Swaps in a minibinder against an Aquimarina DUF3887 protein

The target was a DUF3887 domain-containing protein from Aquimarina.

Target sequence: MKYLILLFTCFTIQYGVAQDASTYESTTKTFLENFNAQDVNAIFEMYTLEMQESMTKEGVSNFINGCYGQFGNMKNITFVETAEGVYSYKVTFDKATLGMDLQLNADGKISTIQFQEL

Starting binder sequence: MKFLKKFFLIAIPKKDPDLIARMKAVQERRVRKYAPEEERPEYLELVDKYFQEVKEEGGFYPFSELN

The two are predicted to dock like this:
């Protein structure tokens, strides 16, 4: 009840909450597919334009190929929680399980992604 | 499992200080929740240093560079 009252007047247009959750789900699925294919170009295109300007495909390649070599395929991405507007997941690889923090912009592009050990 | 692990990658635009602050808060929350009490100050200091570097340089930390 407390969430309904507090959010109702501020979120009369509730597009962001429902659409963001659906967009996050489809984005994590696409990322998993591109990661397992080692498709660096596809992953690079998932980033915002701002990130594309500040990053290099070589850096993305080193990350993707490094993670793939060390941990294998991503098998599963499971939602854990949302905190501070950031979606957090448990990502199960062939050889490890990591945490993943994700934020998308309004266009559904990755504005931040961070992996860490749980 | 041990909380002594490193951050592997962050991809964050330099020009979004609110997003950087939120990502930092997520990591601080993890440290307070999961890190042994004796190690919390050290890990919070690492989080501060890491996100200060993110603010100054932004971008992408490759996996090989973090190990």

All structures and effects on binding were computed, not measured.

Trial 1 made V26R+G59L in the starting binder, the first reference, and predicted binding was weaker. V26, on the binder's first helix, had rested against target E84 and V86, while binder G59 had no steady partner. The variant could not be placed reliably. Arginine may have been too long for the valine's site, though the swaps were not tested separately.

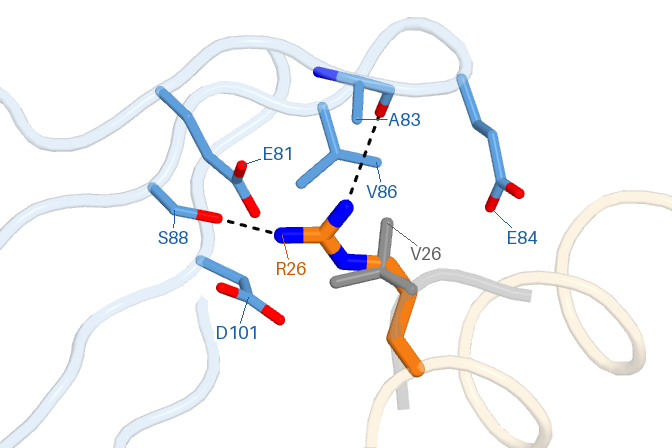
V26R near target E84 and V86, with the old side chain in gray, the new one in orange and target residues in blue. The close-ups each come from a single predicted structure, whose polar contacts are dashed; the description keeps to bonds found in a majority of the models.

Trial 2, I12N+V26K, scored below the reference. I12, on the binder's strand, had lain against target T112. Both swaps replaced a branched hydrocarbon with a polar group, and no convincing complex formed, possibly because nonpolar contact was lost on strand and helix together.

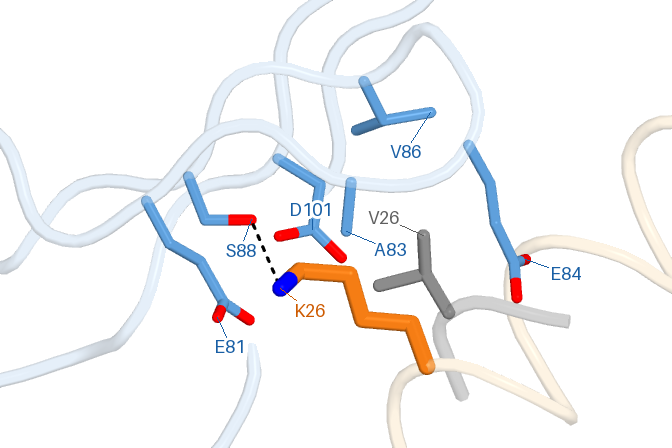
V26K beside target A83, E84 and V86.

In trial 3, A11L+Q27Y+R29N+R30L was predicted to impair binding. Binder R29 and R30 had formed salt bridges with target E81 and D101 respectively, binder Q27 had hydrogen-bonded to target D101 and Q116, and binder A11 had touched target M55. The variant's position was uncertain. Removing two positive charges opposite an acidic surface was one plausible cause.

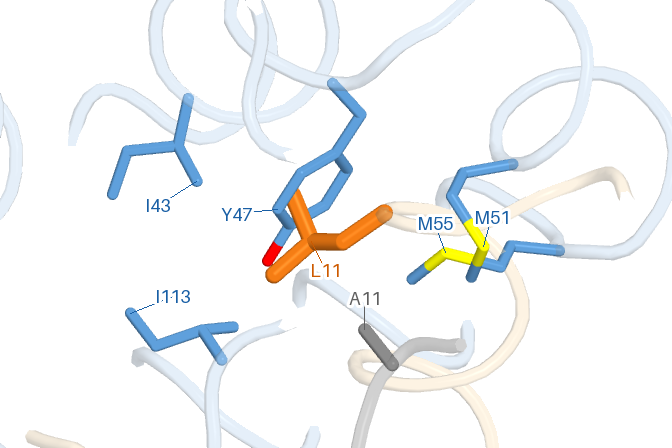
A11L, laid onto the reference pose, near target M51, M55 and I113.

Trial 4 introduced R30N+P62Q, which was predicted to be damaging. Binder R30 had paired with target D101 and hydrogen-bonded to target S88, whereas binder P62 had no regular contact. No dependable binding mode emerged. Asparagine, short and neutral, probably could not replace the arginine's reach or charge.

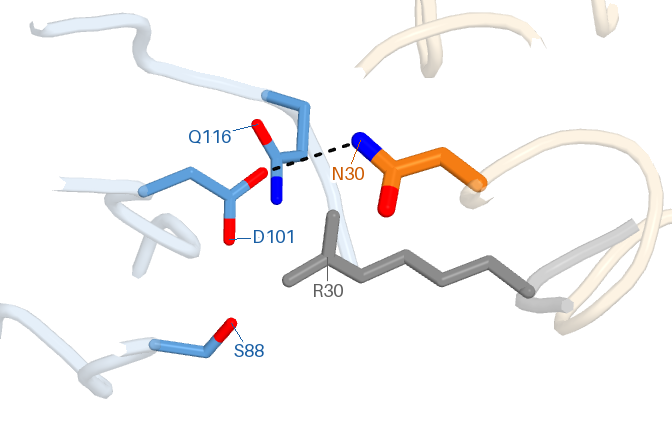
R30N with target S88, D101 and Q116.

With K6T+M23K in trial 5, predicted binding was weaker. Binder K6 had only grazed the target, but binder M23 had stretched across target V86, D101, T112 and Q114. The complex could not be modelled with confidence, perhaps because a charged amine was costly to bury where methionine had been.

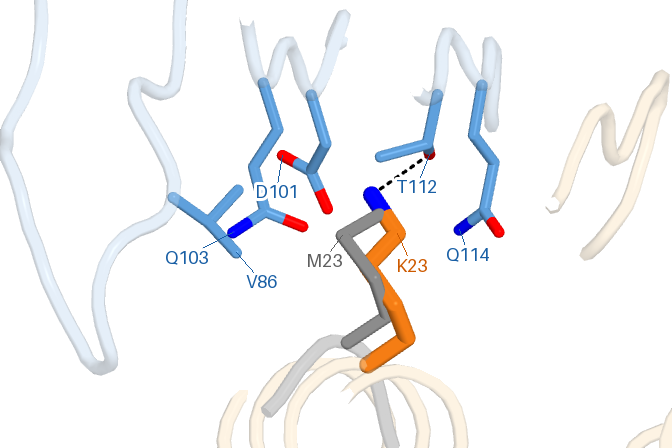
M23K among target V86, D101, T112 and Q114.

Trial 6, I10T+L19K, was predicted to improve binding. On the binder's strand, T10 hydrogen-bonded to target Q114, which isoleucine had merely leaned on. On the helix, K19 kept the leucine's contacts with target Q103, S111 and T112, adding a hydrogen bond to target N105 and a backbone one to Q103. Binder R22 moved from target E84 to Q103. Both new residues seemed suited to this polar face, and the pair was carried forward as the reference.

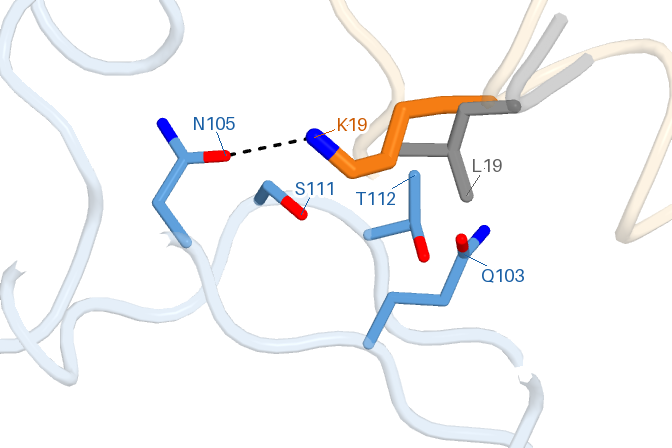
L19K beside target Q103, N105, S111 and T112.

Trial 7 combined F7I+F8I+I12T+M23L and scored above the reference. Binder I7 still met target Q114, and binder T12 still met target T112. Binder I8 retained the contacts with target L98 and F115 through E117, including the backbone bond to F115. Binder L23 covered less than methionine had, reaching only target V86 and T112. The aromatic rings appeared dispensable, but the contacts did not explain the gain. All four swaps were kept.

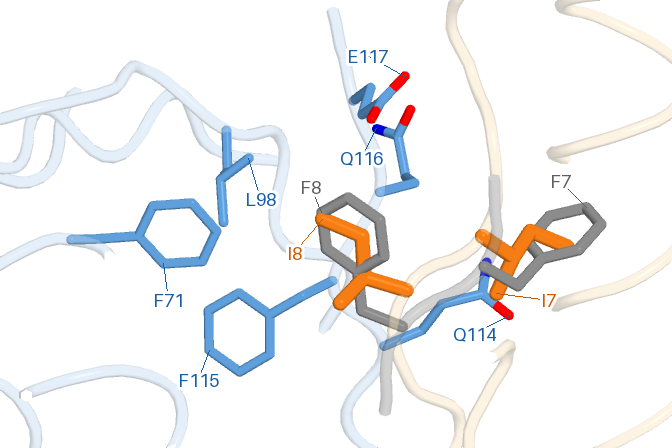
F8I and F7I near target L98, Q114, F115, Q116 and E117.

In trial 8, L9I+Y50E+F51M+L66A was predicted to be damaging. Binder I9 preserved the contact with target F63 and the backbone bond to target F115, and also pressed against F115. Shortening binder L66 gave up its contact with target F71, while binder Y50 and F51 had only skimmed target Q114. The cost may have come from lost hydrophobic contact or from disturbing the binder's second helix, which held both aromatics.

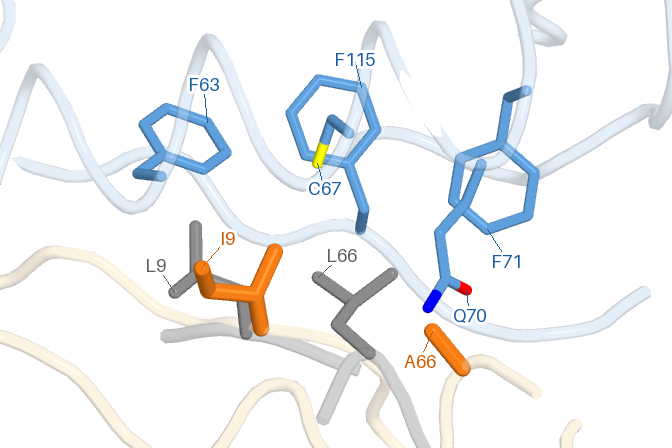
L9I and L66A with target F63, Q70, F71 and F115.

Trial 9 made T12I+K19L, and predicted binding was much weaker. Both binder positions returned to their starting residues. I12 touched target T112 as threonine had, and L19 stayed against target Q103, S111 and T112, but the lysine's hydrogen bonds to target Q103, N105 and S111 disappeared. This suggested that covering the patch was worth less than bonding to it, although position 12 may have contributed.

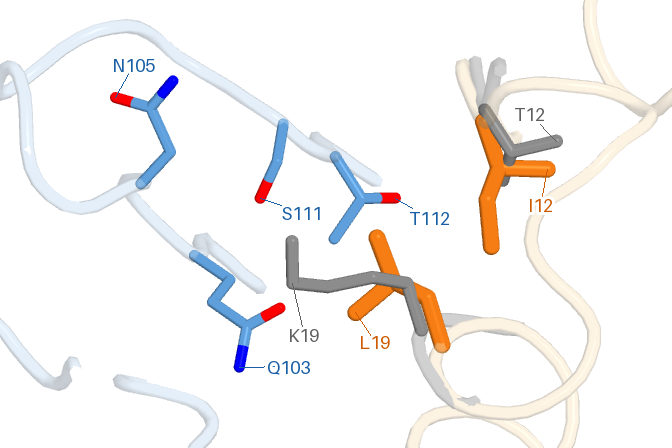
K19L and T12I beside target Q103, N105, S111 and T112.

Trial 10, K5Y+V26Y, scored far below the reference. Binder K5 had lain against target L118, and binder V26 against target E84 and V86. The variant had no trustworthy placement. As with arginine and lysine at position 26, the result hinted at limited room there, though each had come with another swap.

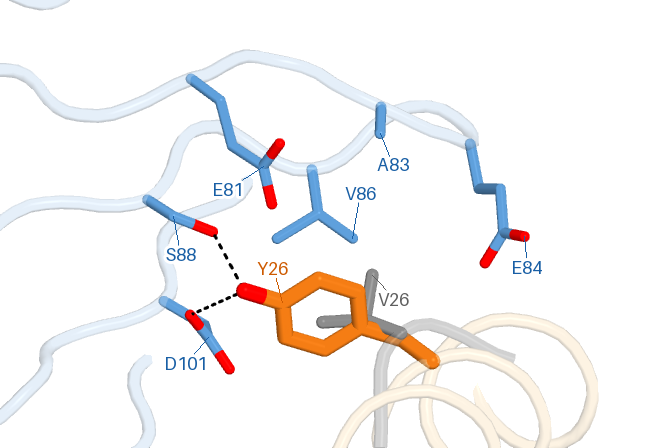
V26Y near target A83, E84 and V86.

In trial 11, P13A was predicted to be advantageous. In the loop after the binder's strand, alanine met target E50 and M51 just as proline had, and binder L23 gained contact with target Q114. Since the local partners were unchanged, removing the proline ring may have helped by letting the backbone settle more freely. The variant became the reference.

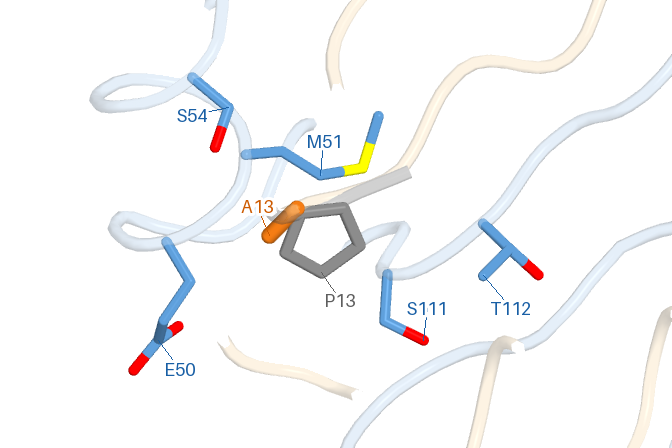
P13A beside target E50, M51 and S54.

Trial 12 tested T10L, which was predicted to impair binding. Leucine remained against target Q114 but could not make the threonine's hydrogen bond. Binder K19 also lost its bond to target S111, while binder T12 gained one to target T112. This lone swap supported a preference for a small hydroxyl-bearing side chain opposite the glutamine's amide.

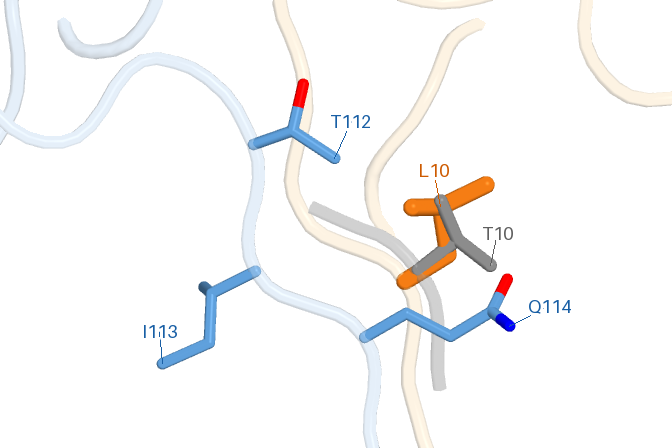
T10L with target T112, I113 and Q114.

K5L+R30I, in trial 13, was predicted to be severely damaging. Binder K5 had touched target E117, and binder R30 had bonded to target S88 and D101. No reliable arrangement of the chains was found. Each swap removed a positive charge next to an acid, and the earlier losses involving R30 made its salt bridge the likelier cause.

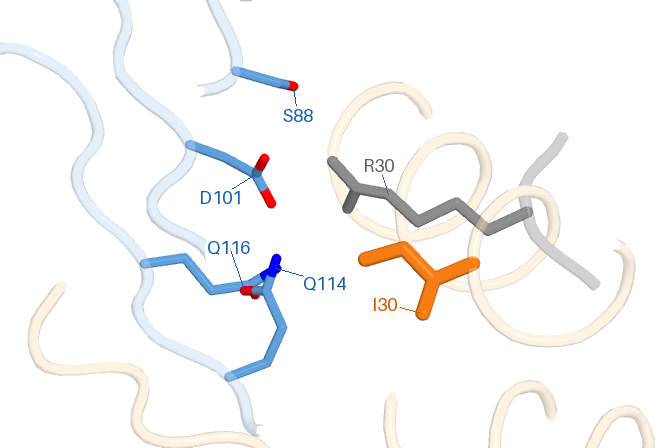
R30I near target S88, D101, Q114 and Q116.

Trial 14 made A11I+F60I, and predicted binding was stronger. In the reference, binder A11 had offered only a backbone bond to target I113. Isoleucine kept that bond and reached target M51, M55, F63 and I113 with its side chain. Binder I60 held the contacts with target M55 and G59 and added target V60. Fuller packing of this hydrophobic pocket was the likely benefit, although neither swap was isolated. Both entered the reference.

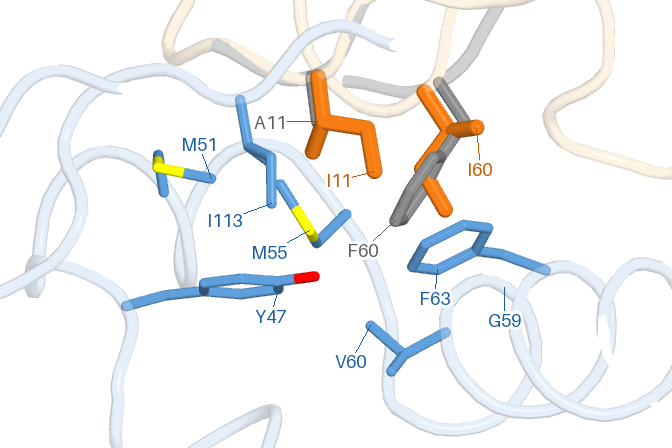
A11I and F60I among target M51, M55, G59, V60, F63 and I113.

Trial 15, L4M, scored below the reference. Leucine, in the binder's opening loop, had brushed target E117 and L118, and methionine found no lasting partner. So marginal a change in contacts did not clearly explain the result.

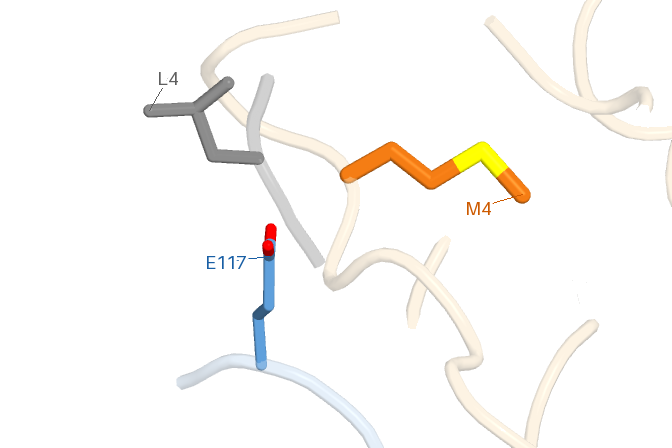
L4M near target E117.

In trial 16, A13F+F51I was predicted to impair binding greatly. Binder F13 still met target E50 and M51 and added a backbone bond to target S111, while binder position 51 lost a faint contact with target Q114. Other bonds formed nearby, but those from binder K14 to target S54 and from binder K19 to target S111 were lost. The bulky ring may have rearranged the loop unfavorably, or I51 may have unsettled the binder's fold.

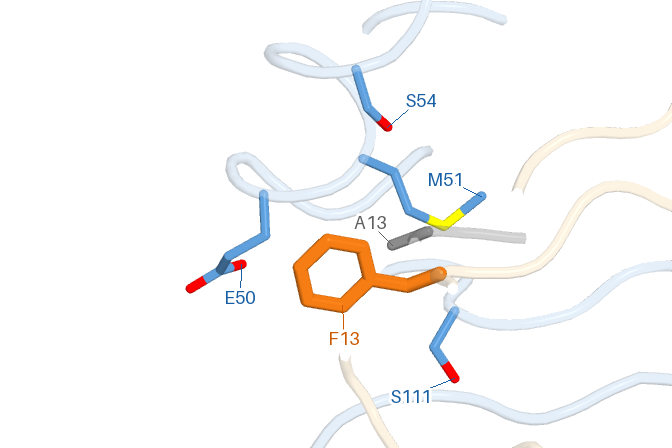
A13F beside target E50, M51, S54 and S111.

Trial 17 introduced T10K+A13T+R30D+G59S, with much weaker predicted binding. Binder T10 had bonded to target Q114, binder A13 had rested on target E50 and M51, and binder G59 had hardly reached the target. The variant could not be confidently positioned. Aspartate in place of binder R30 would have faced target D101 with a like charge, a plausible but unseparated cause.

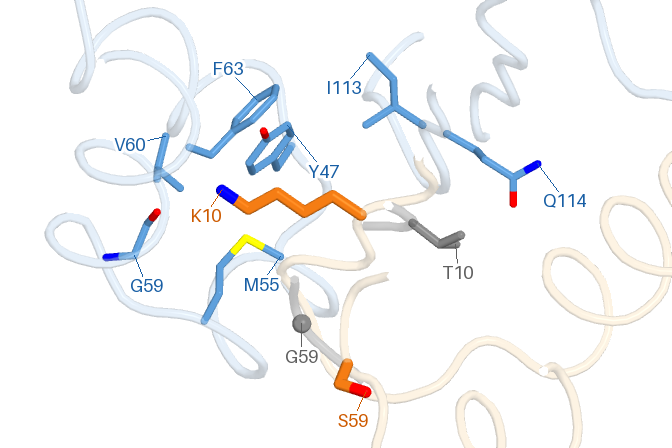
T10K and G59S, laid onto the reference pose, with target M55, F63, I113 and Q114.

Trial 18, I8N+L9E+K19E+R29I, scored far below the reference. Binder I8 and L9 had covered hydrophobic target L98 and F63, binder K19 had hydrogen-bonded to target S111, and binder R29 had paired with target E81. No credible complex remained. Polar groups on the hydrophobic patch and a more negative binder facing an acidic surface could both have hurt.

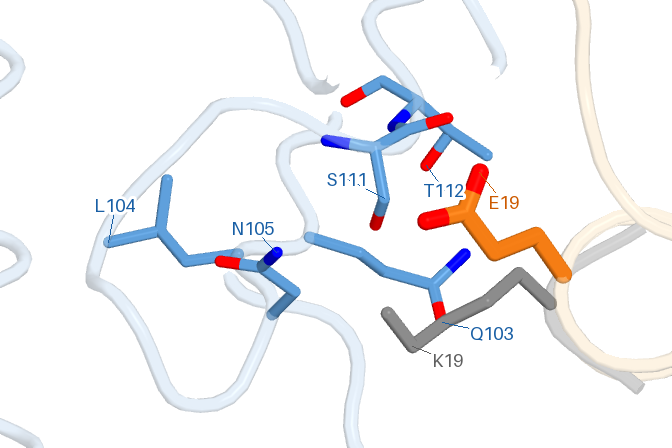
K19E, laid onto the reference pose, near target Q103, N105 and S111.

In trial 19, Q27N was predicted to be damaging. Binder Q27 had made only glancing contact with target Q114. The shorter asparagine hydrogen-bonded to it, but the binder shifted on the target, so the new bond may have come at the expense of the wider fit.

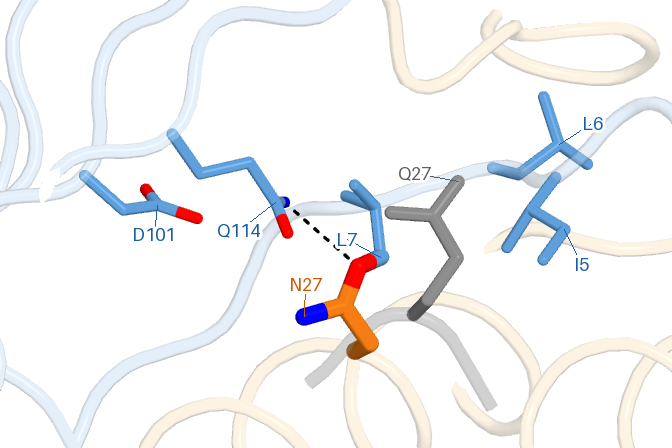
Q27N with target D101 and Q114.

The best design was the reference set in trial 14, carrying F7I+F8I+I10T+A11I+I12T+P13A+L19K+M23L+F60I. Its predicted binding was far stronger than that of the starting binder, and its interface was modelled with confidence.

Final binder sequence: MKFLKKIILTITAKKDPDKIARLKAVQERRVRKYAPEEERPEYLELVDKYFQEVKEEGGIYPFSELN

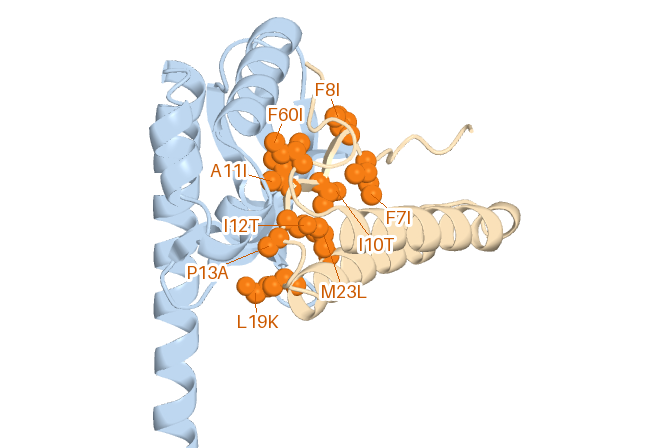
The whole final complex, with the target in pale blue, the binder in pale orange and side chains that differ from the start as orange spheres.

The predictions favored a binder strand paired backbone to backbone with target I113 and F115, with side chains matched to two different surfaces. On the hydrophobic side, aliphatic residues suited binder positions 8, 9 and 11: I8 against target L98, L9 against target F63, and I11 among target M51, M55, F63 and I113, with binder I60 alongside. On the polar side, threonine was preferred at binder position 10 for its bond to target Q114, and also served at position 12. Alanine was the best residue tried at position 13.

Along the binder's helix, the predictions favored lysine at 19 to bond with target Q103 and S111, nonpolar residues such as leucine at 23 and a compact valine at 26, glutamine over asparagine at 27, and arginines at 29 and 30 opposite target E81 and D101. They disfavored replacing binder R30 or K19, enlarging positions 13 or 26, and placing polar or charged groups at 8, 9 or 23, although these lessons rested on swaps made in combination.